# Nanobody variants against an ArsR family regulator

The target is an ArsR family transcriptional regulator from Halobacteria.

Target sequence: MGDSEDSDDERDDTGKFTEKYPASAFLDALRNLGGAAGTADVADEIGCPQRTAYHRLSNLRDDGQIDSRQVGGAMLWVVENGG

Starting nanobody, numbered sequentially along the chain: EVQLVESGGGLVQAGDSLRLSCTASGRISSNSPMAWFRQAPGKEREFVSVIYPRFGLTDYADSVRGRFSISADSAKNTVYLQMNSLKPEDTAVYYCAVVPPFSLRVERLGDADAHWGQGTQVTVSS

Structure prediction before any mutation:
Amino acid sequence: MGDSEDSDDERDDTGKFTEKYPASAFLDALRNLGGAAGTADVADEIGCPQRTAYHRLSNLRDDGQIDSRQVGGAMLWVVENGG
Amino acid sequence: EVQLVESGGGLVQAGDSLRLSCTASGRISSNSPMAWFRQAPGKEREFVSVIYPRFGLTDYADSVRGRFSISADSAKNTVYLQMNSLKPEDTAVYYCAVVPPFSLRVERLGDADAHWGQGTQVTVSS
Repeated sequence: MGDSEDSDDERDDTGKFTEKYPASAFLDALRNLGGAAGTADVADEIGCPQRTAYHRLSNLRDDGQIDSRQVGGAMLWVVENGG
Repeated sequence: EVQLVESGGGLVQAGDSLRLSCTASGRISSNSPMAWFRQAPGKEREFVSVIYPRFGLTDYADSVRGRFSISADSAKNTVYLQMNSLKPEDTAVYYCAVVPPFSLRVERLGDADAHWGQGTQVTVSS
């Protein structure tokens, strides 16, 4: 029982490419959480594994859409200039 | 405008403890980081500690890690800095700062980057 090990952007048995957790969903989750959240909170909001949330949020950061800071042992993610 | 008042500074001996308080005159967003900075004579103002109150997350400059502890009481609009095992090198004016909501980079704040208190002097004699 437990989480599916299917990749977020991997193909199914037919070779069809699927996106289980689109990047826009992570931006929306962060906004719904008040514009800032830890990785665990974003993962809970989406319903995905924390590793998946971390990867997607990291991609958004690398694209310049959000910022992050490691605080203590946790990563805090923030949507900047949401205005 | 938010006004910040620091208190709790004083003259102590090396090894002593002090607890600083910083109380805001108005409501502060839970998304606003709250920080302590300090400035020793002839030196630039330097980061000491930050708390992200909504998440209870804290961080510290390496020079104070393990000796200082930051905390907040949201009901009182107050942030605290517990300073243990004080050293003469901790002698400085300590400032609290309330940073705009959703700010992450708090280690380098200019005067316009935050609401600043007037400071409280901490002097640690050897």

Nothing here has been assayed: all structures and effects on binding are a model's predictions.

## 1. Y52N and F102E

Problem: Do Y52N and F102E loosen the binder's hold on the target?

Solution: Yes, the predicted hold is weaker. The binder's Y52 hydrogen-bonds to target R69 and rests against V71 and L76, while its F102 covers target G34, G35, A36 and V78. The variant cannot be placed reliably. Shortening one ring to an amide and replacing the other with a charge probably sacrifices nonpolar contact. The starting design remains the baseline.

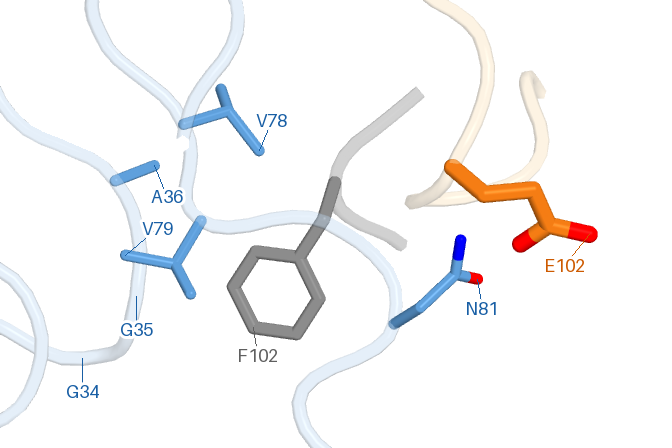
F102E near target G34, G35, A36 and V78, laid onto the earlier pose, with the old side chain gray, the new one orange and target residues blue. The close-ups each come from a single predicted structure, whose polar contacts are dashed; a bond that most other predictions lack is treated as absent in the text.

## 2. D59V, F102L and V106I

Problem: Suppose D59V, F102L and V106I are introduced. What happens to binding?

Solution: It is predicted to weaken, so the baseline stands. Valine cannot form the salt bridge between binder D59 and target R69. Leucine keeps binder position 102 nonpolar, and V106 only grazes target R69 to begin with. Losing the charge pair may matter, but without a dependable pose the three changes cannot be separated.

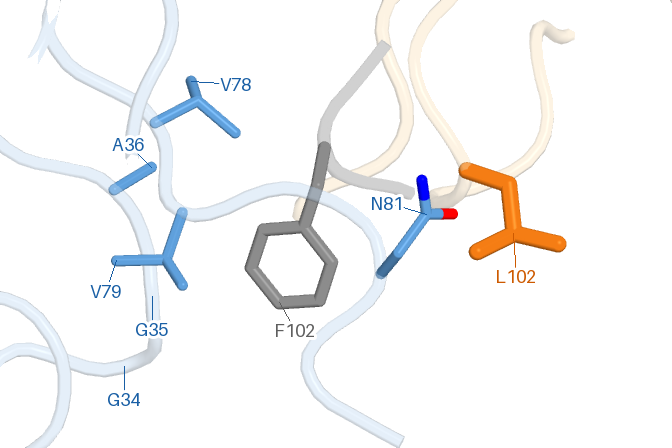
F102L, laid onto the earlier pose, near target G35, A36 and V78.

## 3. V99L

Problem: V99L: keep or toss, binding-wise?

Solution: Keep; predicted binding improves, and V99L joins the baseline. Neither valine nor leucine at this CDR3 position of the binder makes lasting contact with the target, so contacts do not explain the gain. The larger side chain may help support the loop.

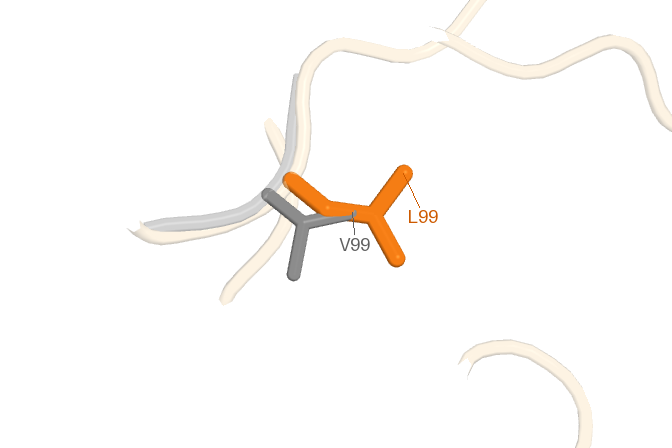
V99L, with no target residue close enough to be drawn.

## 4. L57G and F102Y

Problem: How does the variant with L57G and F102Y compare with the baseline in affinity?

Solution: It matches the baseline closely in the prediction, and neither change is kept. Binder L57 lies against target V71 and A74, whereas glycine only brushes V71. At binder position 102, tyrosine keeps the contact with target G35, gives up A36 and V78, and hydrogen-bonds to the backbone of G34. That bond may offset the lost nonpolar contact.

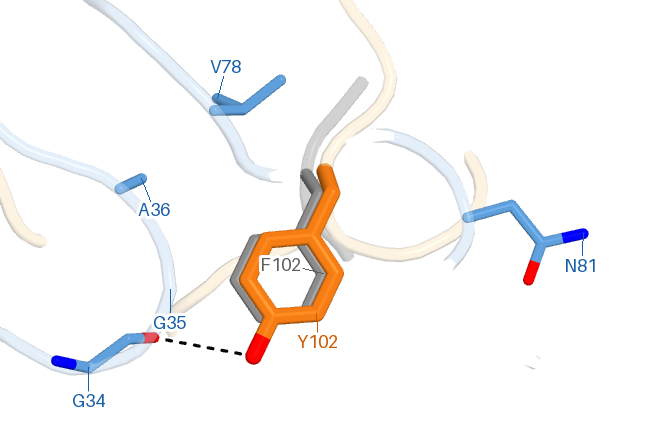
F102Y near target G34, G35, A36 and V78.

## 5. L57F, F102L and V106L

Problem: Do L57F, F102L and V106L reduce how well the binder holds on?

Solution: No, the modelled hold becomes firmer, and all three enter the baseline. Binder F57 retains target V71 and A74 and also reaches G38 and L76, plausibly because a broad ring suits this nonpolar surface. Binder L102 keeps target A36 and V78 but leaves G35, and L106 still only grazes R69.

Binder D59 also trades its salt bridge with target R69 for contact with V71 and G72, including a hydrogen bond to the G72 backbone. No single change can claim the gain.

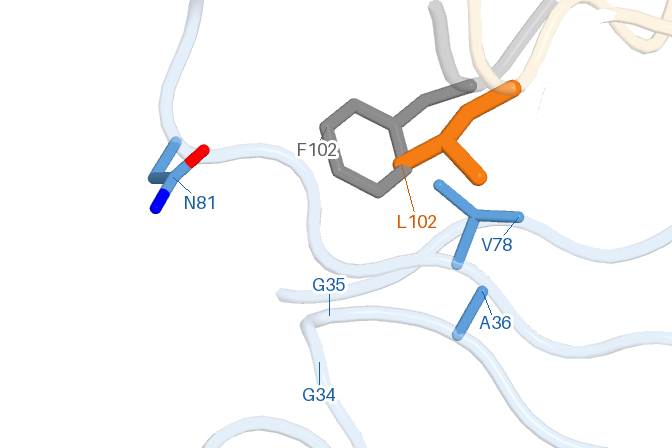
F102L near target G35, A36 and V78.

## 6. L102N, L104M and L106G

Problem: Suppose the binder receives L102N, L104M and L106G. How does binding respond?

Solution: It is expected to weaken sharply, and the baseline is retained. Binder L104 fits against target D67, S68, R69 and V78, with a backbone hydrogen bond to R69, while L102 touches A36 and V78. No convincing pose emerges for the variant. A polar amide at 102, an unbranched chain at 104 and a flexible glycine at 106 could each unsettle CDR3.

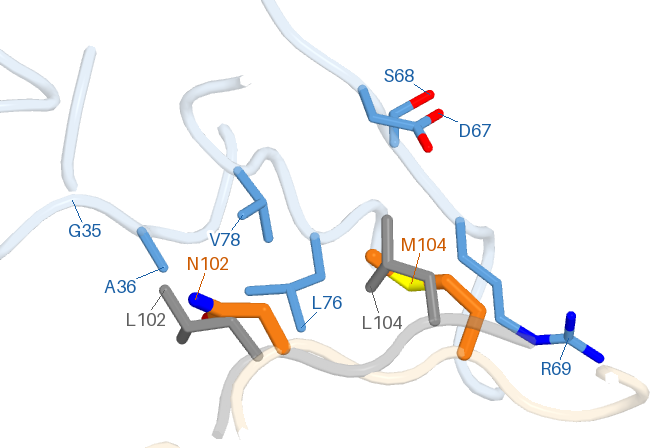
L104M and L102N, laid onto the earlier pose, near target A36, D67, S68, R69 and V78.

## 7. F55G

Problem: Is F55G one to keep or toss?

Solution: Toss; predicted binding worsens greatly. Binder F55 covers target A36, A37 and L76. Glycine removes the whole side chain, and the model no longer settles on a pose. As this is the only change, it suggests that the ring is an important hydrophobic anchor, though added loop flexibility may contribute.

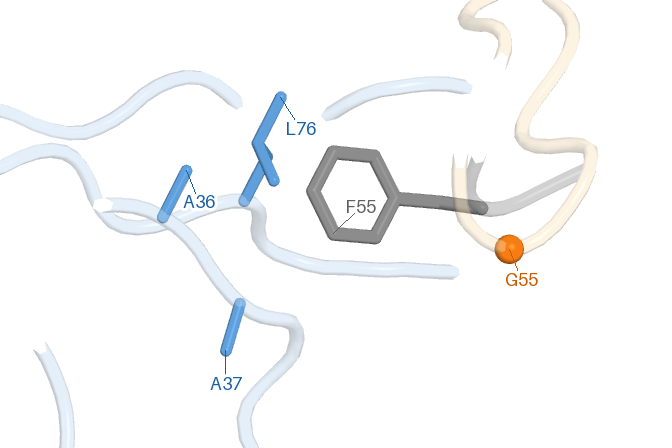
F55G, laid onto the earlier pose, near target A36, A37 and L76.

## 8. F57Y, D59L and R105S

Problem: Where do F57Y, D59L and R105S leave affinity relative to the baseline?

Solution: The variant falls far short in the prediction and is dropped, with its placement uncertain. Tyrosine preserves the binder ring that meets target G38, V71, A74 and L76. Leucine lacks the polar side chain of binder D59, which hydrogen-bonds to target G72, and serine cannot replace the salt bridge from binder R105 to target D67. These polar losses are plausible causes, though neither is isolated.

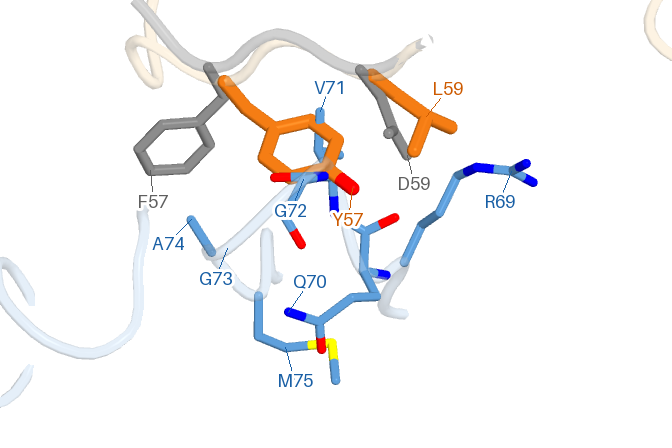
F57Y and D59L, laid onto the earlier pose, near target V71, G72 and A74.

## 9. T58V, L102A and L104I

Problem: Is the binder's hold reduced by T58V, L102A and L104I?

Solution: Yes, the computed hold is greatly reduced, so the baseline stays. Binder T58 bonds to target G72 backbone to backbone, which valine could in principle also do. Alanine at binder 102 has less reach toward target A36 and V78, and isoleucine moves the branch of the side chain at 104, beside target D67 to R69. A poorer CDR3 fit is possible, but there is no reliable pose to confirm it.

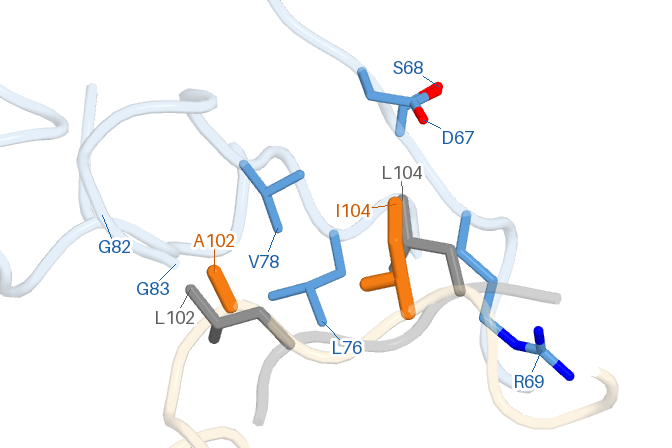
L104I and L102A near target D67, S68, R69 and V78.

## 10. Y52F

Problem: Suppose Y52F is made alone. What becomes of binding?

Solution: It is predicted to weaken greatly, and Y52 stays. In the baseline this binder residue rests against target V71 and L76. Phenylalanine should be able to do likewise, yet the variant finds no dependable pose, so these contacts do not explain the loss. The hydroxyl evidently matters to the model, perhaps because it lies near target R69, its hydrogen-bond partner in the starting design.

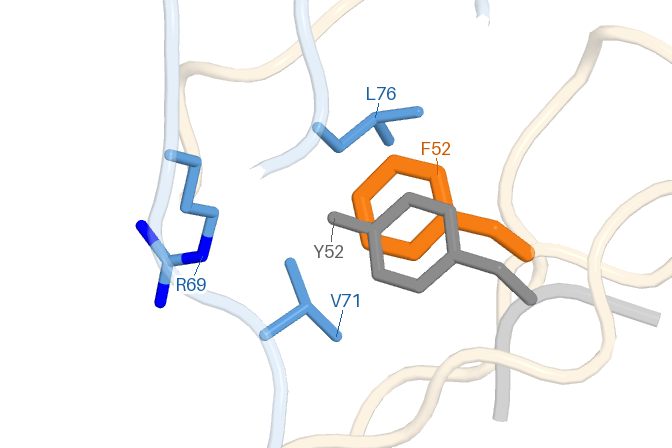
Y52F near target R69, V71 and L76.

## 11. F57E

Problem: F57E: keep or toss?

Solution: Toss; modelled binding is far worse. Binder F57 spreads over target G38, V71, A74 and L76, and with glutamate the binder cannot be placed with confidence. Glycine was tolerated here in variant 4, so lost bulk may not be the whole cause. Pressing a charge against a nonpolar patch is probably costly too.

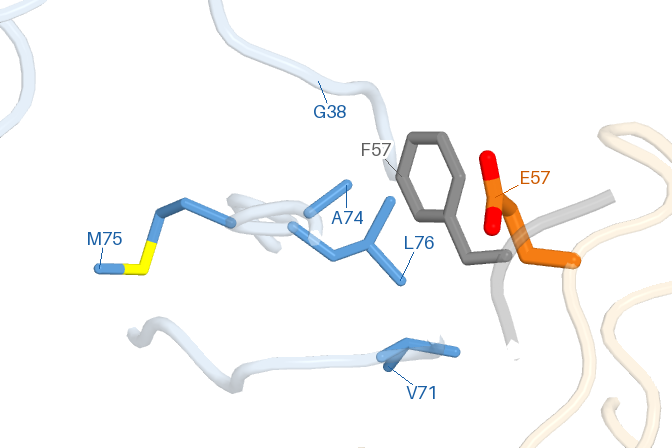
F57E near target G38, V71, A74 and L76.

## 12. F57L and L102F

Problem: How does a variant with F57L and L102F measure up in affinity?

Solution: It falls short of the baseline in the prediction and is set aside. Binder L57 keeps target V71 and A74 but loses G38 and L76, while F102 regains G35 alongside A36 and V78. This undoes variant 5 except for V106L, so at least one of the other two changes appears to contribute to that gain. The contacts hint at the ring at 57.

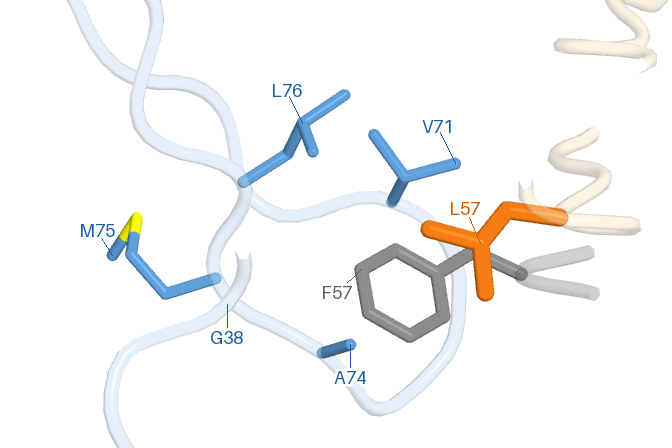
F57L near target G38, V71, A74 and L76.

## 13. F57A, D59L and R105Y

Problem: Do F57A, D59L and R105Y weaken the hold on the target?

Solution: Yes, the predicted hold is much weaker, and none is kept. The changes remove the binder's ring over target V71 and L76, its aspartate beside G72 and its positive charge opposite D67. No trustworthy pose remains. Variant 8 also replaces D59 and R105 and fares similarly, which casts suspicion on those positions without separating them.

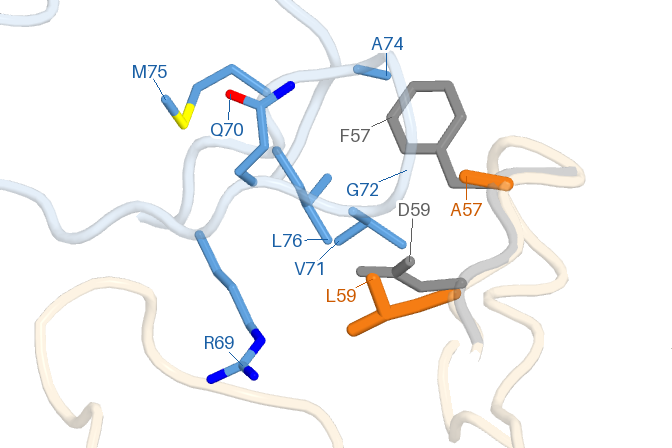
D59L and F57A, laid onto the earlier pose, near target V71, G72, A74 and L76.

## 14. F55P and T58R

Problem: Suppose F55P and T58R go in together. What happens to binding?

Solution: It is expected to drop steeply, leaving the baseline unchanged. Proline removes the binder's aromatic cover for target A36, A37 and L76 and constrains the CDR2 backbone. Arginine adds bulk and charge where binder T58 bonds to the backbone of target G72. The pose is uncertain. Given F55G, losing the ring could be enough, so the effect of T58R is unknown.

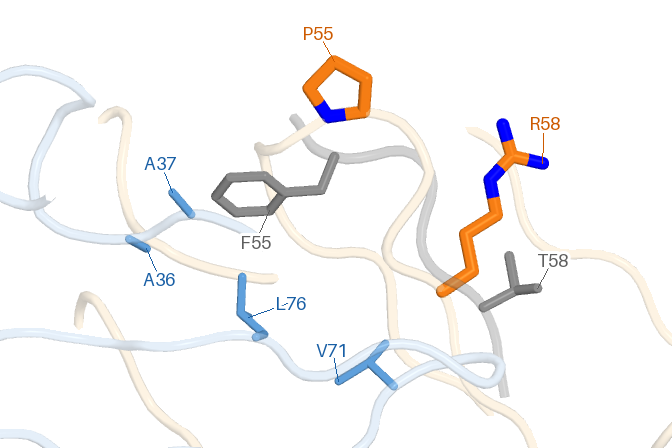
F55P and T58R near target A36, A37, V71 and L76.

## 15. F57Y and L106F

Problem: F57Y with L106F: keep or toss, binding-wise?

Solution: Keep; computed binding improves, and both join the baseline. Binder Y57 preserves the contacts with target G38, V71, A74 and L76. Binder F106 now lies against target R69, which leucine only skimmed. Aromatic rings pair well with arginine, so this may explain the gain, although neither change is tested alone. The result also suggests that F57Y is not the main trouble in variant 8.

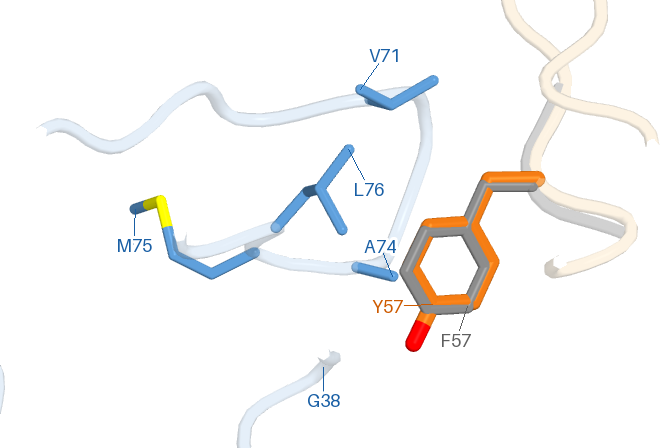
F57Y near target G38, V71, A74 and L76.

## 16. N31L, Y57H and E107D

Problem: How does the N31L, Y57H and E107D variant compare with the baseline?

Solution: Its predicted affinity falls far short, and it is discarded. Binder N31 makes only glancing contact with target G34. Histidine offers a smaller, more polar ring than binder Y57 to the patch around target V71. Aspartate keeps the charge of binder E107 but may be too short for its salt bridge with target R69. Without a reliable pose, the cause stays open.

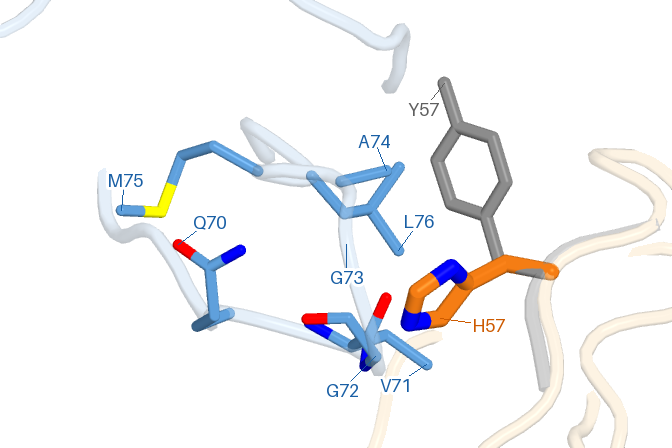
Y57H, laid onto the earlier pose, near target V71, A74 and L76.

## The resulting design

Variant 15 is the best overall, carrying L57Y, V99L, F102L and V106F relative to the start. It is predicted to bind far better than the starting nanobody, with moderate confidence in the modelled interface.

Final sequence: EVQLVESGGGLVQAGDSLRLSCTASGRISSNSPMAWFRQAPGKEREFVSVIYPRFGYTDYADSVRGRFSISADSAKNTVYLQMNSLKPEDTAVYYCAVLPPLSLRFERLGDADAHWGQGTQVTVSS

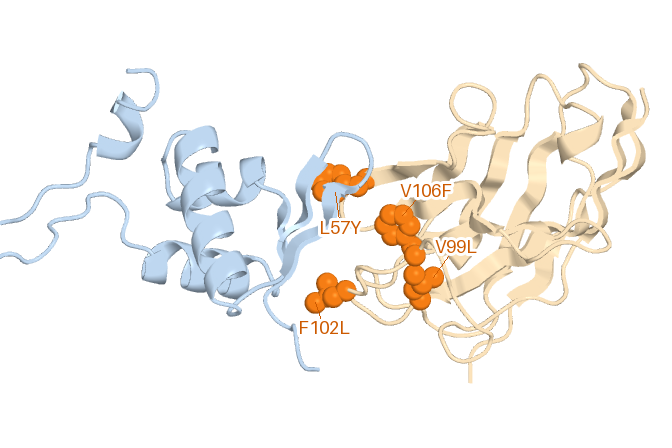
The final complex, with the target pale blue, the binder pale orange and side chains that differ from the start as orange spheres.

## What this target wants from a binder

The predictions favor aromatic CDR2 side chains over the target's nonpolar surface: Y52, hydroxyl included, against V71 and L76; F55 over A36, A37 and L76; and tyrosine or phenylalanine at 57 across G38, V71, A74 and L76. Hydrogen bonds to the target backbone accompany them, from binder R54 to L33 and A36, and from T58 and D59 to G72.

In CDR3, the favored design surrounds target R69 with L104 and its backbone hydrogen bond, the ring of F106 and the salt bridge from E107. It places a sizeable nonpolar residue, L102, against target V78, and has leucine at 99, away from the interface.

Single changes argue against removing the hydroxyl at binder position 52, removing the ring at 55 or putting a negative charge at 57. Combined changes argue more tentatively against alanine, asparagine or glutamate at 102, and against replacing D59, L104, R105 or E107.